# Substitutions in a minibinder against a CBF/NF-Y/archaeal histone domain protein

Our target is a transcription factor CBF/NF-Y/archaeal histone domain-containing protein.

Target sequence: MTEKTGKAEKTEKTEKMPFPTAPIVRLMKGHLDKDKIIKREVKEGMNKWLGDMCAKVTKKMNEKPYTTVDLHTFKEAIQVYNDVEEMEKEKERVVANLEKIKQDCDALIRDLDRKFKF

Starting binder: SEYLSPDIRSRKSRVLRELARLIRLLRNHGNHEFAEKLSDAYNDLKAAGDDPKKMRDAFIRIADIVQQ

The two are predicted to dock like this:
């Protein structure tokens, strides 16, 4: 009964993907090594996650009082995710900088200890 | 100061530049507590001038903060 229509109930509607899965998989494959295999539950999980993100961003844009949802409103709504992504990209850079600074300081401490009496 | 080599001065200057860049990055991303600790150490190192003992103490402080 529920399988006939594919959309008879809310449960069956929530099982339906927010987007066509093929273009998502095509994009994912463009960013994976060619020998990687994507399991179906990952394809579906990515699709649902993208749908959830779209809904969250749209809800944030809807909080503005403007009738028109323009690019500025969109950019403001996604800023929190861009900040998190930038922080993760910067984390590796920060760690590398910290390691370099420590190495330089340790070497300078050794050189000063050799050249001066404390 | 007559003992301080140009090499040590150059390396100190590089540490100061690296610290300033890191402090700016941390502030831009909201990590103000860590940035403040590093900024205090930056100022200590800058204020040390060519004094080898003050520089050594400042480098030790920076290394300790960075290891956290």
């Amino acid at each position: 009964m529920t399988e006939k229509t594919g959309k008879a109930e809310k449960t069956e509607k929530t099982e339906k993907m927010p987007f066509p899965t093929a273009p998502i998989v095509r994009l994912m494959k463009g960013h994976l090594d060619k020998d990687k295999i994507i399991k179906r539950e990952v394809k579906e999980g990515m699709n649902k996650w993208l749908g959830d993100m779209c809904a969250k961003v749209t809800k944030k844009m809807n909080e503005k009082p403007y009738t028109t949802v323009d690019l500025h409103t969109f950019k403001e709504a996604i800023q929190v995710y861009n900040d998190v992504e930038e922080m993760e990209k910067e984390k590796e850079r920060v760690v590398a900088n910290l390691e370099k600074i420590k190495q330089d300081c340790d070497a300078l401490i050794r050189d000063l200890d050799r050249k001066f009496k404390f | 100061s007559e003992y301080l080599s140009p090499d040590i001065r150059s390396r100190k200057s590089r540490v100061l530049r690296e610290l300033a860049r890191l402090i700016r990055l941390l502030r831009n991303h909201g990590n103000h507590e860590f940035a403040e600790k590093l900024s205090d150490a930056y100022n200590d190192l800058k204020a040390a001038g060519d004094d080898p003992k003050k520089m050594r103490d400042a480098f030790i402080r920076i290394a300790d903060i960075v290891q956290q």

Every structure here is a computed model, so every effect on binding is a prediction rather than a measurement.

## Trial 1: K12->L and R56->L

We begin with the binder's K12, in helix 1, which grazes the target's L108. The binder's R56, in helix 3, rests against the target's D113 and F118 and forms a salt bridge with D113. Both become leucine.

In simulations of the complex, this variant binds far less favorably than the starting design, which remains the current lead. L56 lies against the target's I109, L112 and F118 without the salt bridge, and L12 makes no lasting contact. We cannot tell which substitution is responsible.

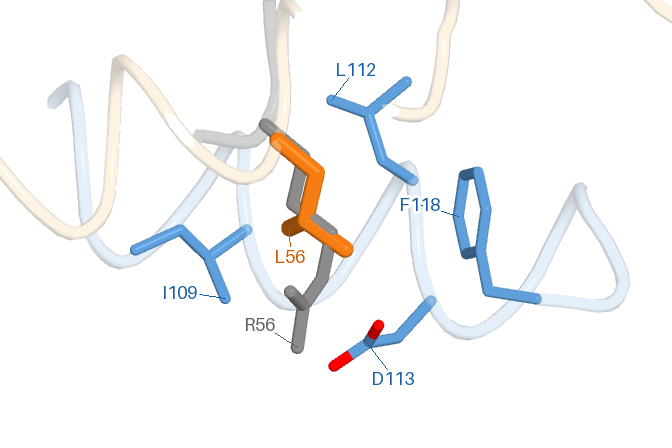
R56->L, with the old side chain in gray, the new one in orange, and target residues I109, L112, D113 and F118 in blue. The close-ups each come from a single predicted structure, whose polar contacts are dashed; the description keeps to bonds found in a majority of the models.

## Trial 2: P52->E and V66->Y

These sit at opposite ends of helix 3. P52 touches the target's F116 and F118, and V66 touches its L98 and K102.

The pair yields a binder predicted to grip less firmly than the current lead, so we discard it. E52 keeps proline's neighbors, while Y66 touches L98 and hydrogen-bonds to the backbone of E99 but leaves K102, as does the binder's Q67. A charge beside aromatic rings may be unwelcome, or tyrosine may be too bulky.

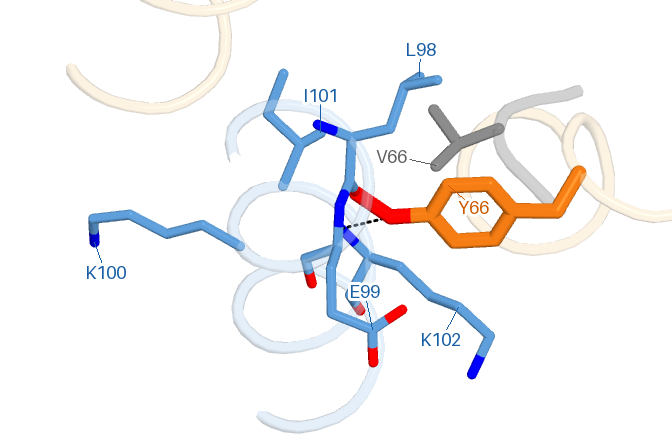
V66->Y beside target residues L98, E99, I101 and K102.

## Trial 3: L22->F and R56->Q

L22, in helix 1, sits against the target's V94 and L98, and R56 has its salt bridge to D113.

Introduced together, these substitutions impair predicted binding, and the current lead stays. F22 keeps leucine's partners, and Q56 shifts to the target's I109 and L112, hydrogen-bonding to the I109 backbone. The binder's L19 and F34 lose touch with the target, perhaps because the new ring crowds the helices.

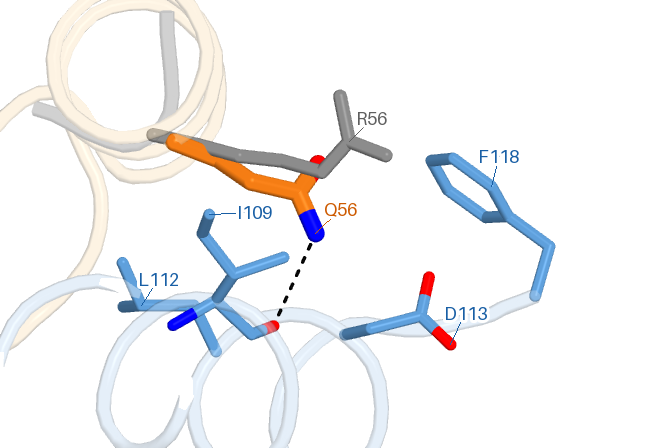
R56->Q with target residues I109, L112, D113 and F118.

## Trial 4: L4->V, L19->M and H29->L

L4, in the opening loop, brushes the target's L112 and F116. In helix 1, L19 leans on the target's I101 and H29 on its E90.

The modeled grip tightens, and this variant becomes the current lead, with all three substitutions carried forward. V4 settles onto F116, and L29 reaches the target's M87 as well as E90, though M19 only skims I101. The binder's L26 now meets V94 too. Better nonpolar packing at both ends of the interface is a plausible explanation, but no single substitution can claim it.

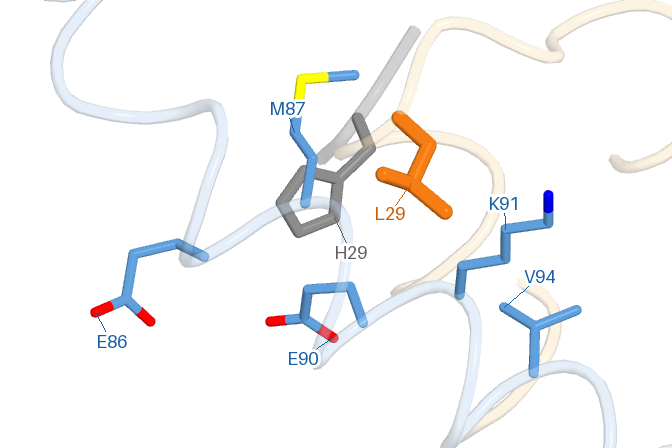
H29->L among target residues E86, M87, E90, K91 and V94.

## Trial 5: K12->Y, F34->N and I62->G

K12 only grazes the target's L108. F34, in helix 2, contacts its L98, and I62, in helix 3, its C105.

The predicted outcome is a large loss, and we keep the current lead. The variant cannot be placed reliably on the target, so we have no new contacts to read. Removing two hydrophobic side chains, and putting flexible glycine in a helix, may undermine the binder's own fold.

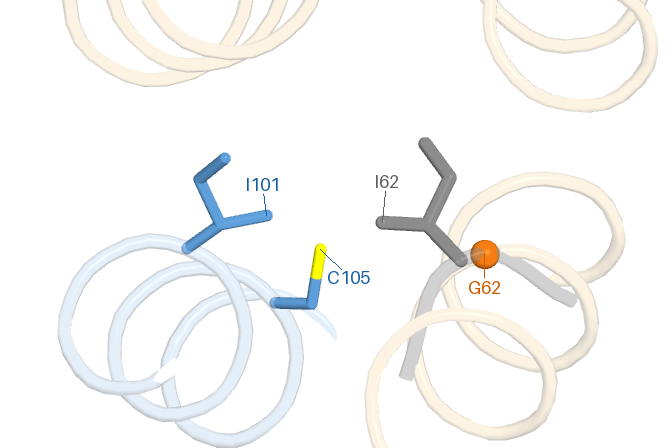
I62->G near target residues I101 and C105.

## Trial 6: Y3->R, R11->F and R56->F

Y3, in the loop, lightly touches the target's F116. R11, in helix 1, lies along its L108 and pairs with D111, while R56 pairs with D113.

In the modeled complex, this variant binds much less favorably, so it is dropped. R3 remains peripheral, F11 keeps L108, and F56 spreads over I109, L112, D113 and F118. Both salt bridges are gone, and the rings probably make poor partners for the target's aspartates.

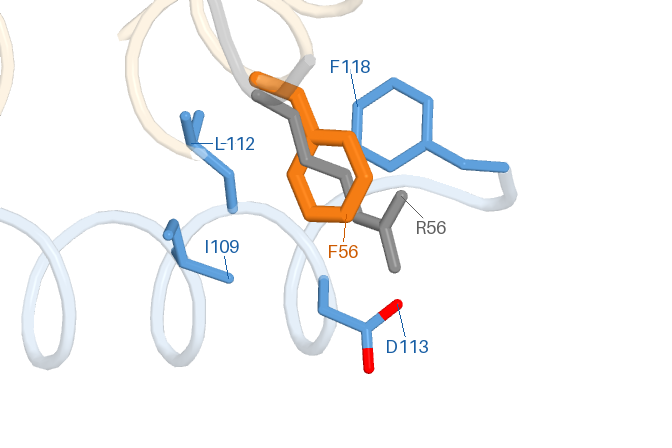
R56->F with target residues I109, L112, D113 and F118.

## Trial 7: E18->G and Q67->A

E18, in helix 1, touches the target's I101 and makes a backbone hydrogen bond with N97, but sits near the like-charged D104. Q67, ending helix 3, touches the target's K102.

The result is predicted to grip about as firmly as the current lead, which we retain. G18 hardly reaches the target, while A67 still meets K102. Relief from repulsion may offset the lost contacts.

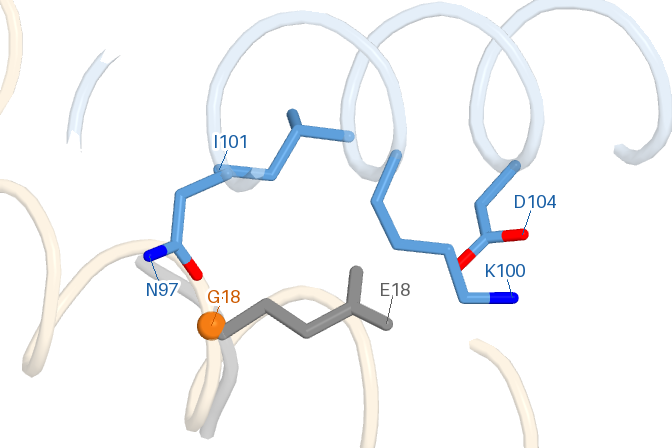
E18->G facing target residues N97, K100, I101 and D104.

## Trial 8: R14->Q and L25->M

Both are in helix 1. R14 forms a salt bridge with the target's D104 but lies near its positive K100. L25 rests on the target's R93 and V94.

These substitutions have little effect on predicted binding and are not kept. Q14 gives up the bridge, the binder's E18 pairs with K100, and M25 extends to E90 and N97. The gains and losses may simply balance.

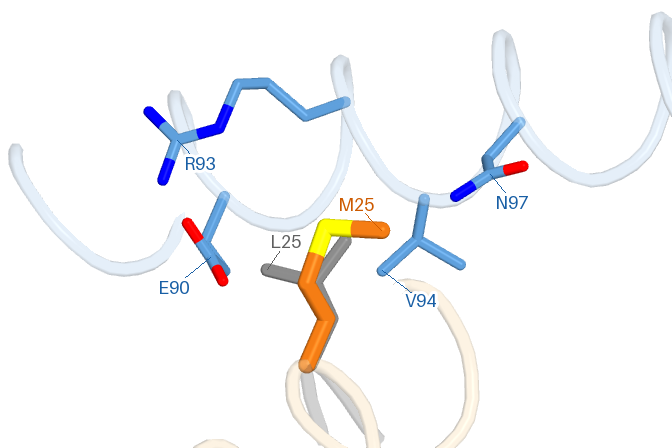
L25->M beside target residues E90, R93, V94 and N97.

## Trial 9: L22->H and K53->L

In the current lead, L22 nestles among the target's V94, N97, L98 and I101. K53, in helix 3, lies against its F118.

The computed grip neither tightens nor loosens appreciably, so the current lead holds. H22 leaves L98 and I101 but hydrogen-bonds to N97, and L53 stays on F118. Position 22 appears to accept a polar group, perhaps because it borders the target's asparagine.

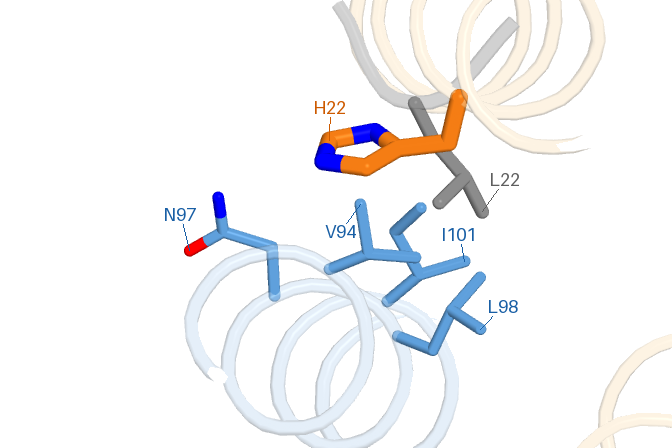
L22->H among target residues V94, N97, L98 and I101.

## Trial 10: L22->Q and K53->R

We start again from L22, in that mostly nonpolar patch, and K53, on the target's F118.

The predicted outcome is an improvement, and both substitutions enter the new current lead. Q22 lies against N97 and L98, and R53 stays on F118. The binder's E18 no longer sits close to D104, but that also happened in the previous trial. Glutamine may suit this partly polar spot, and arginine can stack on a ring, yet the contacts alone do not explain the gain.

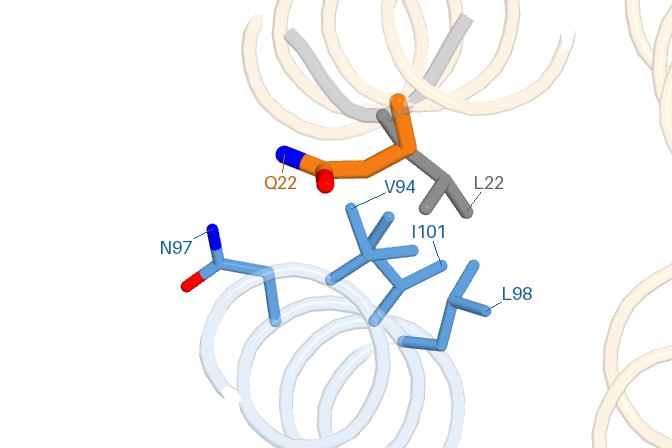
L22->Q among target residues V94, N97, L98 and I101.

## Trial 11: V4->I, I8->L and Q22->F

V4 touches the target's F116. In helix 1, I8 touches its L108 and L112, and Q22 its N97 and L98.

In simulations, this variant binds far less favorably, and we set it aside. I4 and L8 keep the same partners, while F22 trades N97 for V94. The binder's L25 comes away from E90 and its L26 from V94. As in trial 3, phenylalanine at 22 may disturb its neighbors, though the other substitutions could contribute.

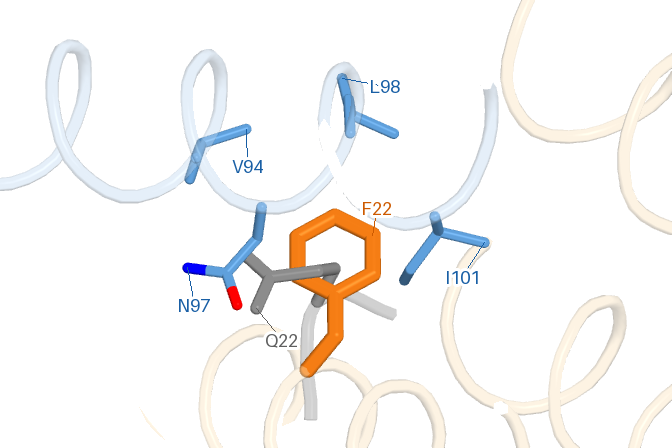
Q22->F with target residues V94, N97, L98 and I101.

## Trial 12: Q22->R, P52->G and R56->M

Q22 contacts the target's N97 and L98, P52 sits on its F116 and F118, and R56 bridges to its D113.

This combination is predicted to grip much less firmly and is not adopted. R22 adds V94, and M56 covers I109, L112, D113 and F118 without a salt bridge. G52 makes only glancing contact. Losing proline's rigid ring beside the target's phenylalanines is one likely cost among several.

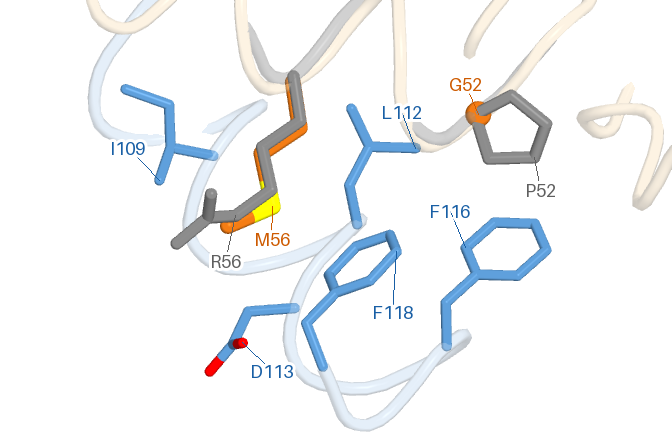
R56->M and P52->G with target residues I109, L112, D113, F116 and F118.

## Trial 13: I8->W and I60->Y

I8 fits against the target's L108 and L112, and I60, in helix 3, against its I109.

Together, these substitutions weaken modeled binding, leaving the current lead in place. W8 additionally reaches D111 and K115, and Y60 stays on I109. The contact is broader, so it does not explain the loss, although large rings may fit these sites less neatly than isoleucine.

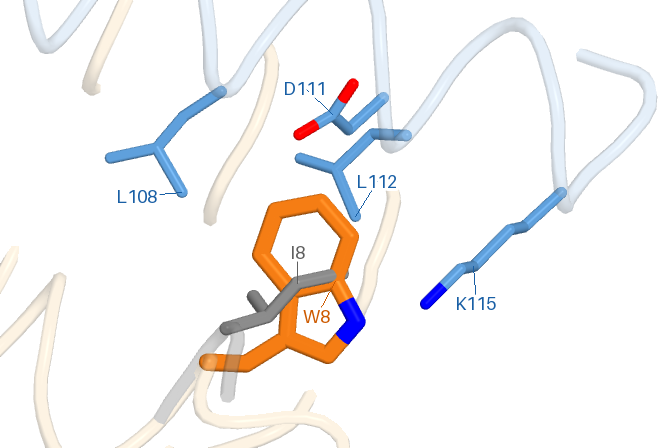
I8->W beside target residues L108, D111, L112 and K115.

## Trial 14: L38->F and I60->E

L38, in helix 2, only just reaches the target's L98, while I60 rests on its I109.

The predicted grip stays about the same, and neither substitution is kept. F38 presses against L98 and I101. E60 largely withdraws from I109, which the binder's R56 now touches. Added packing in one place may compensate for its loss in another.

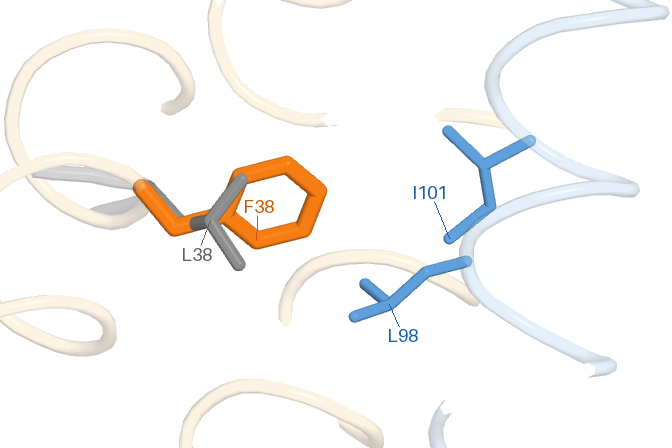
L38->F with target residues L98 and I101.

## Trial 15: R14->Q and R53->K

In the current lead, R14 has no stable contact with the target, and R53 lies on the target's F118.

The computed outcome is essentially no change, so the current lead continues. Q14 is equally detached, and K53 still meets F118. Since lysine seems to serve as well as arginine, the gain in trial 10 probably owes more to Q22, although R14->Q clouds the comparison.

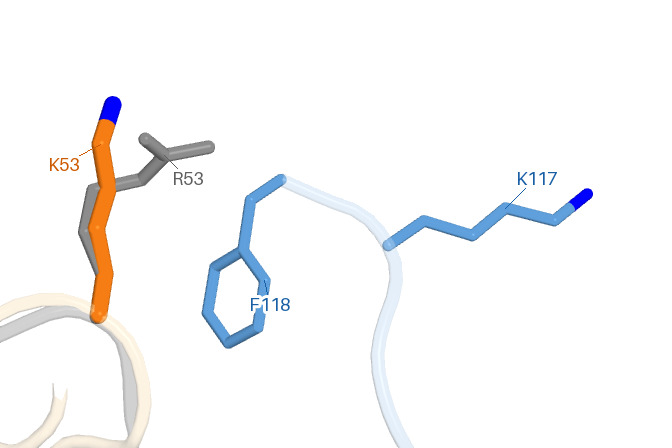
R53->K next to target residues K117 and F118.

## Trial 16: L26->V and I62->Y

L26, in helix 1, touches the target's V94, and I62 touches its C105.

In the modeled complex, this variant binds about as favorably as the current lead and does not replace it. V26 only brushes V94 and L98. Y62 stretches across L98, I101, K102 and C105 and hydrogen-bonds to the L98 backbone. There seems to be room for a ring here, with any benefit perhaps canceled by the shorter valine.

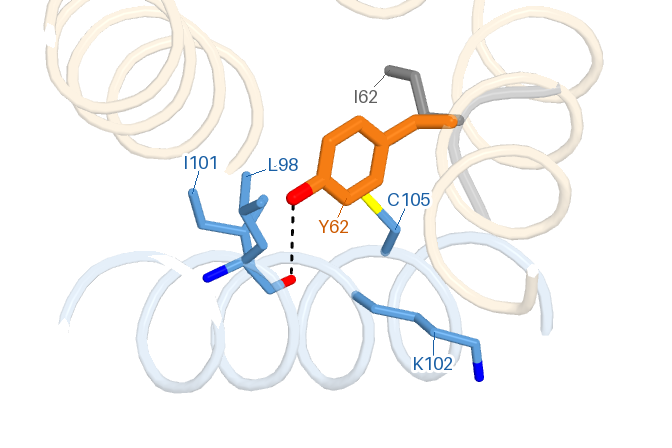
I62->Y against target residues L98, I101, K102 and C105.

## Trial 17: R14->K and R56->L

R14 has no regular partner on the target, whereas R56 touches its F118 and pairs with D113.

The resulting binder is predicted to grip about as firmly, and we stay with the current lead. L56 again lies on I109, L112 and F118, while K14 forms a salt bridge with the target's D104. The D113 bridge therefore looks dispensable here, possibly because the new one compensates. The large loss in trial 1 may instead reflect K12->L or the different background.

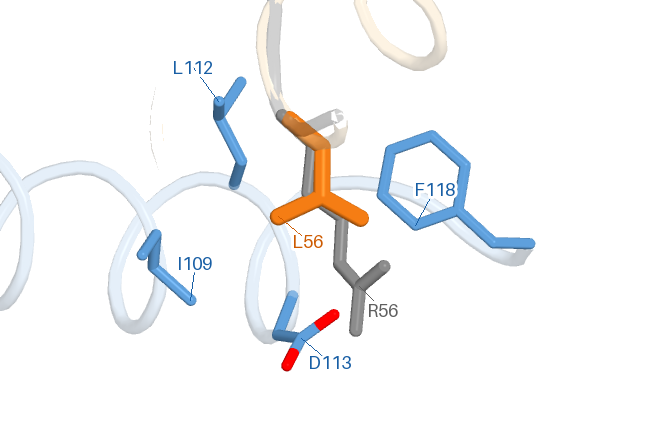
R56->L with target residues I109, L112, D113 and F118.

## Trial 18: E2->Y and Q22->E

E2, in the loop, touches the target's F116, and Q22 its N97 and L98.

These substitutions leave predicted binding roughly unchanged and are not carried forward. Y2 stays on F116, while E22 keeps glutamine's partners and adds a hydrogen bond to N97. The similar shape of glutamate and glutamine may be what counts.

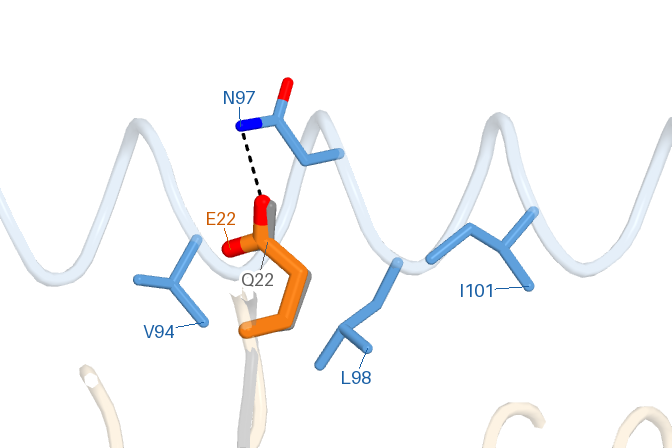
Q22->E among target residues V94, N97, L98 and I101.

## Trial 19: S5->Y, Q22->Y and V66->I

S5, in the loop, skims the target's K115. Q22 lies on its N97 and L98, and V66 on its L98 and K102.

The modeled grip loosens, and the current lead stands. Y5 leans on K115, I66 adds I101, and Y22 hydrogen-bonds to N97 while trading L98 for V94. Meanwhile, the binder's V4 leaves F116, and its L25 and L29 leave E90. A large ring at 22 may again be displacing neighbors, though it is never tested alone.

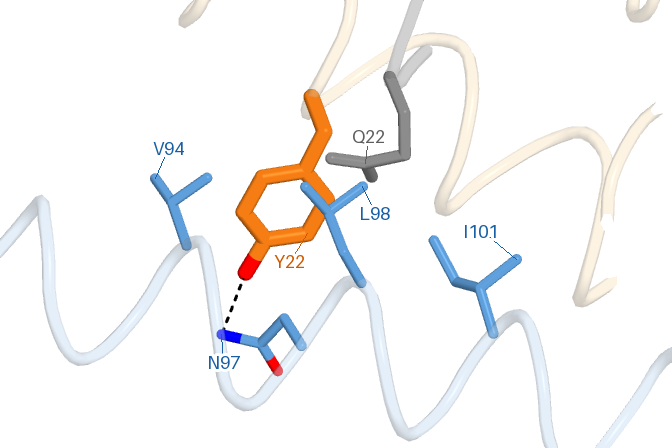
Q22->Y among target residues V94, N97, L98 and I101.

## What this target wants from a binder

The best design overall comes from trial 10. It carries L4->V, L19->M, L22->Q, H29->L and K53->R, and is predicted to bind better than the start, with a confidently modeled interface.

Final binder: SEYVSPDIRSRKSRVLREMARQIRLLRNLGNHEFAEKLSDAYNDLKAAGDDPRKMRDAFIRIADIVQQ

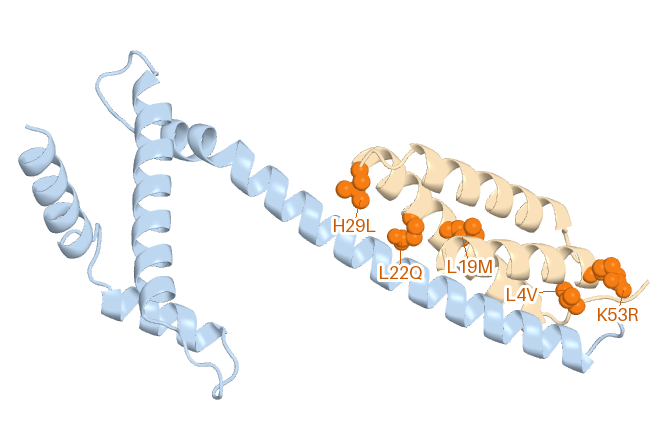
The whole final complex, with the target in pale blue, the binder in pale orange, and side chains that differ from the start as orange spheres.

The predictions favor nonpolar coverage along the target's helix and the loop that follows it. At one end, the binder's L25, L26 and L29 cover the target's M87, E90 and V94. In the middle, the binder's M19, F34, I62 and V66 meet L98, I101 and C105. Farther along, its I8 and F59 cover L108 and L112, with F59 also reaching C105 and I109. Finally, its V4, P52 and a long side chain at 53 meet the target's F116 and F118.

Polar residues have their places too. At binder position 22, the models favor a medium-sized side chain, with glutamine in the best design and glutamate and histidine apparently tolerated. Arginines at 11 and 56 complement the target's D111 and D113, although leucine at 56 is accepted alongside K14.

The predictions argue against phenylalanine or tyrosine at 22, replacing P52, stripping the hydrophobic side chains from 34 and 62 together, and swapping both salt-bridging arginines for rings. Each warning rests on combined substitutions, so each is an inference. Across these trials, touching more of the target does not by itself improve predicted binding.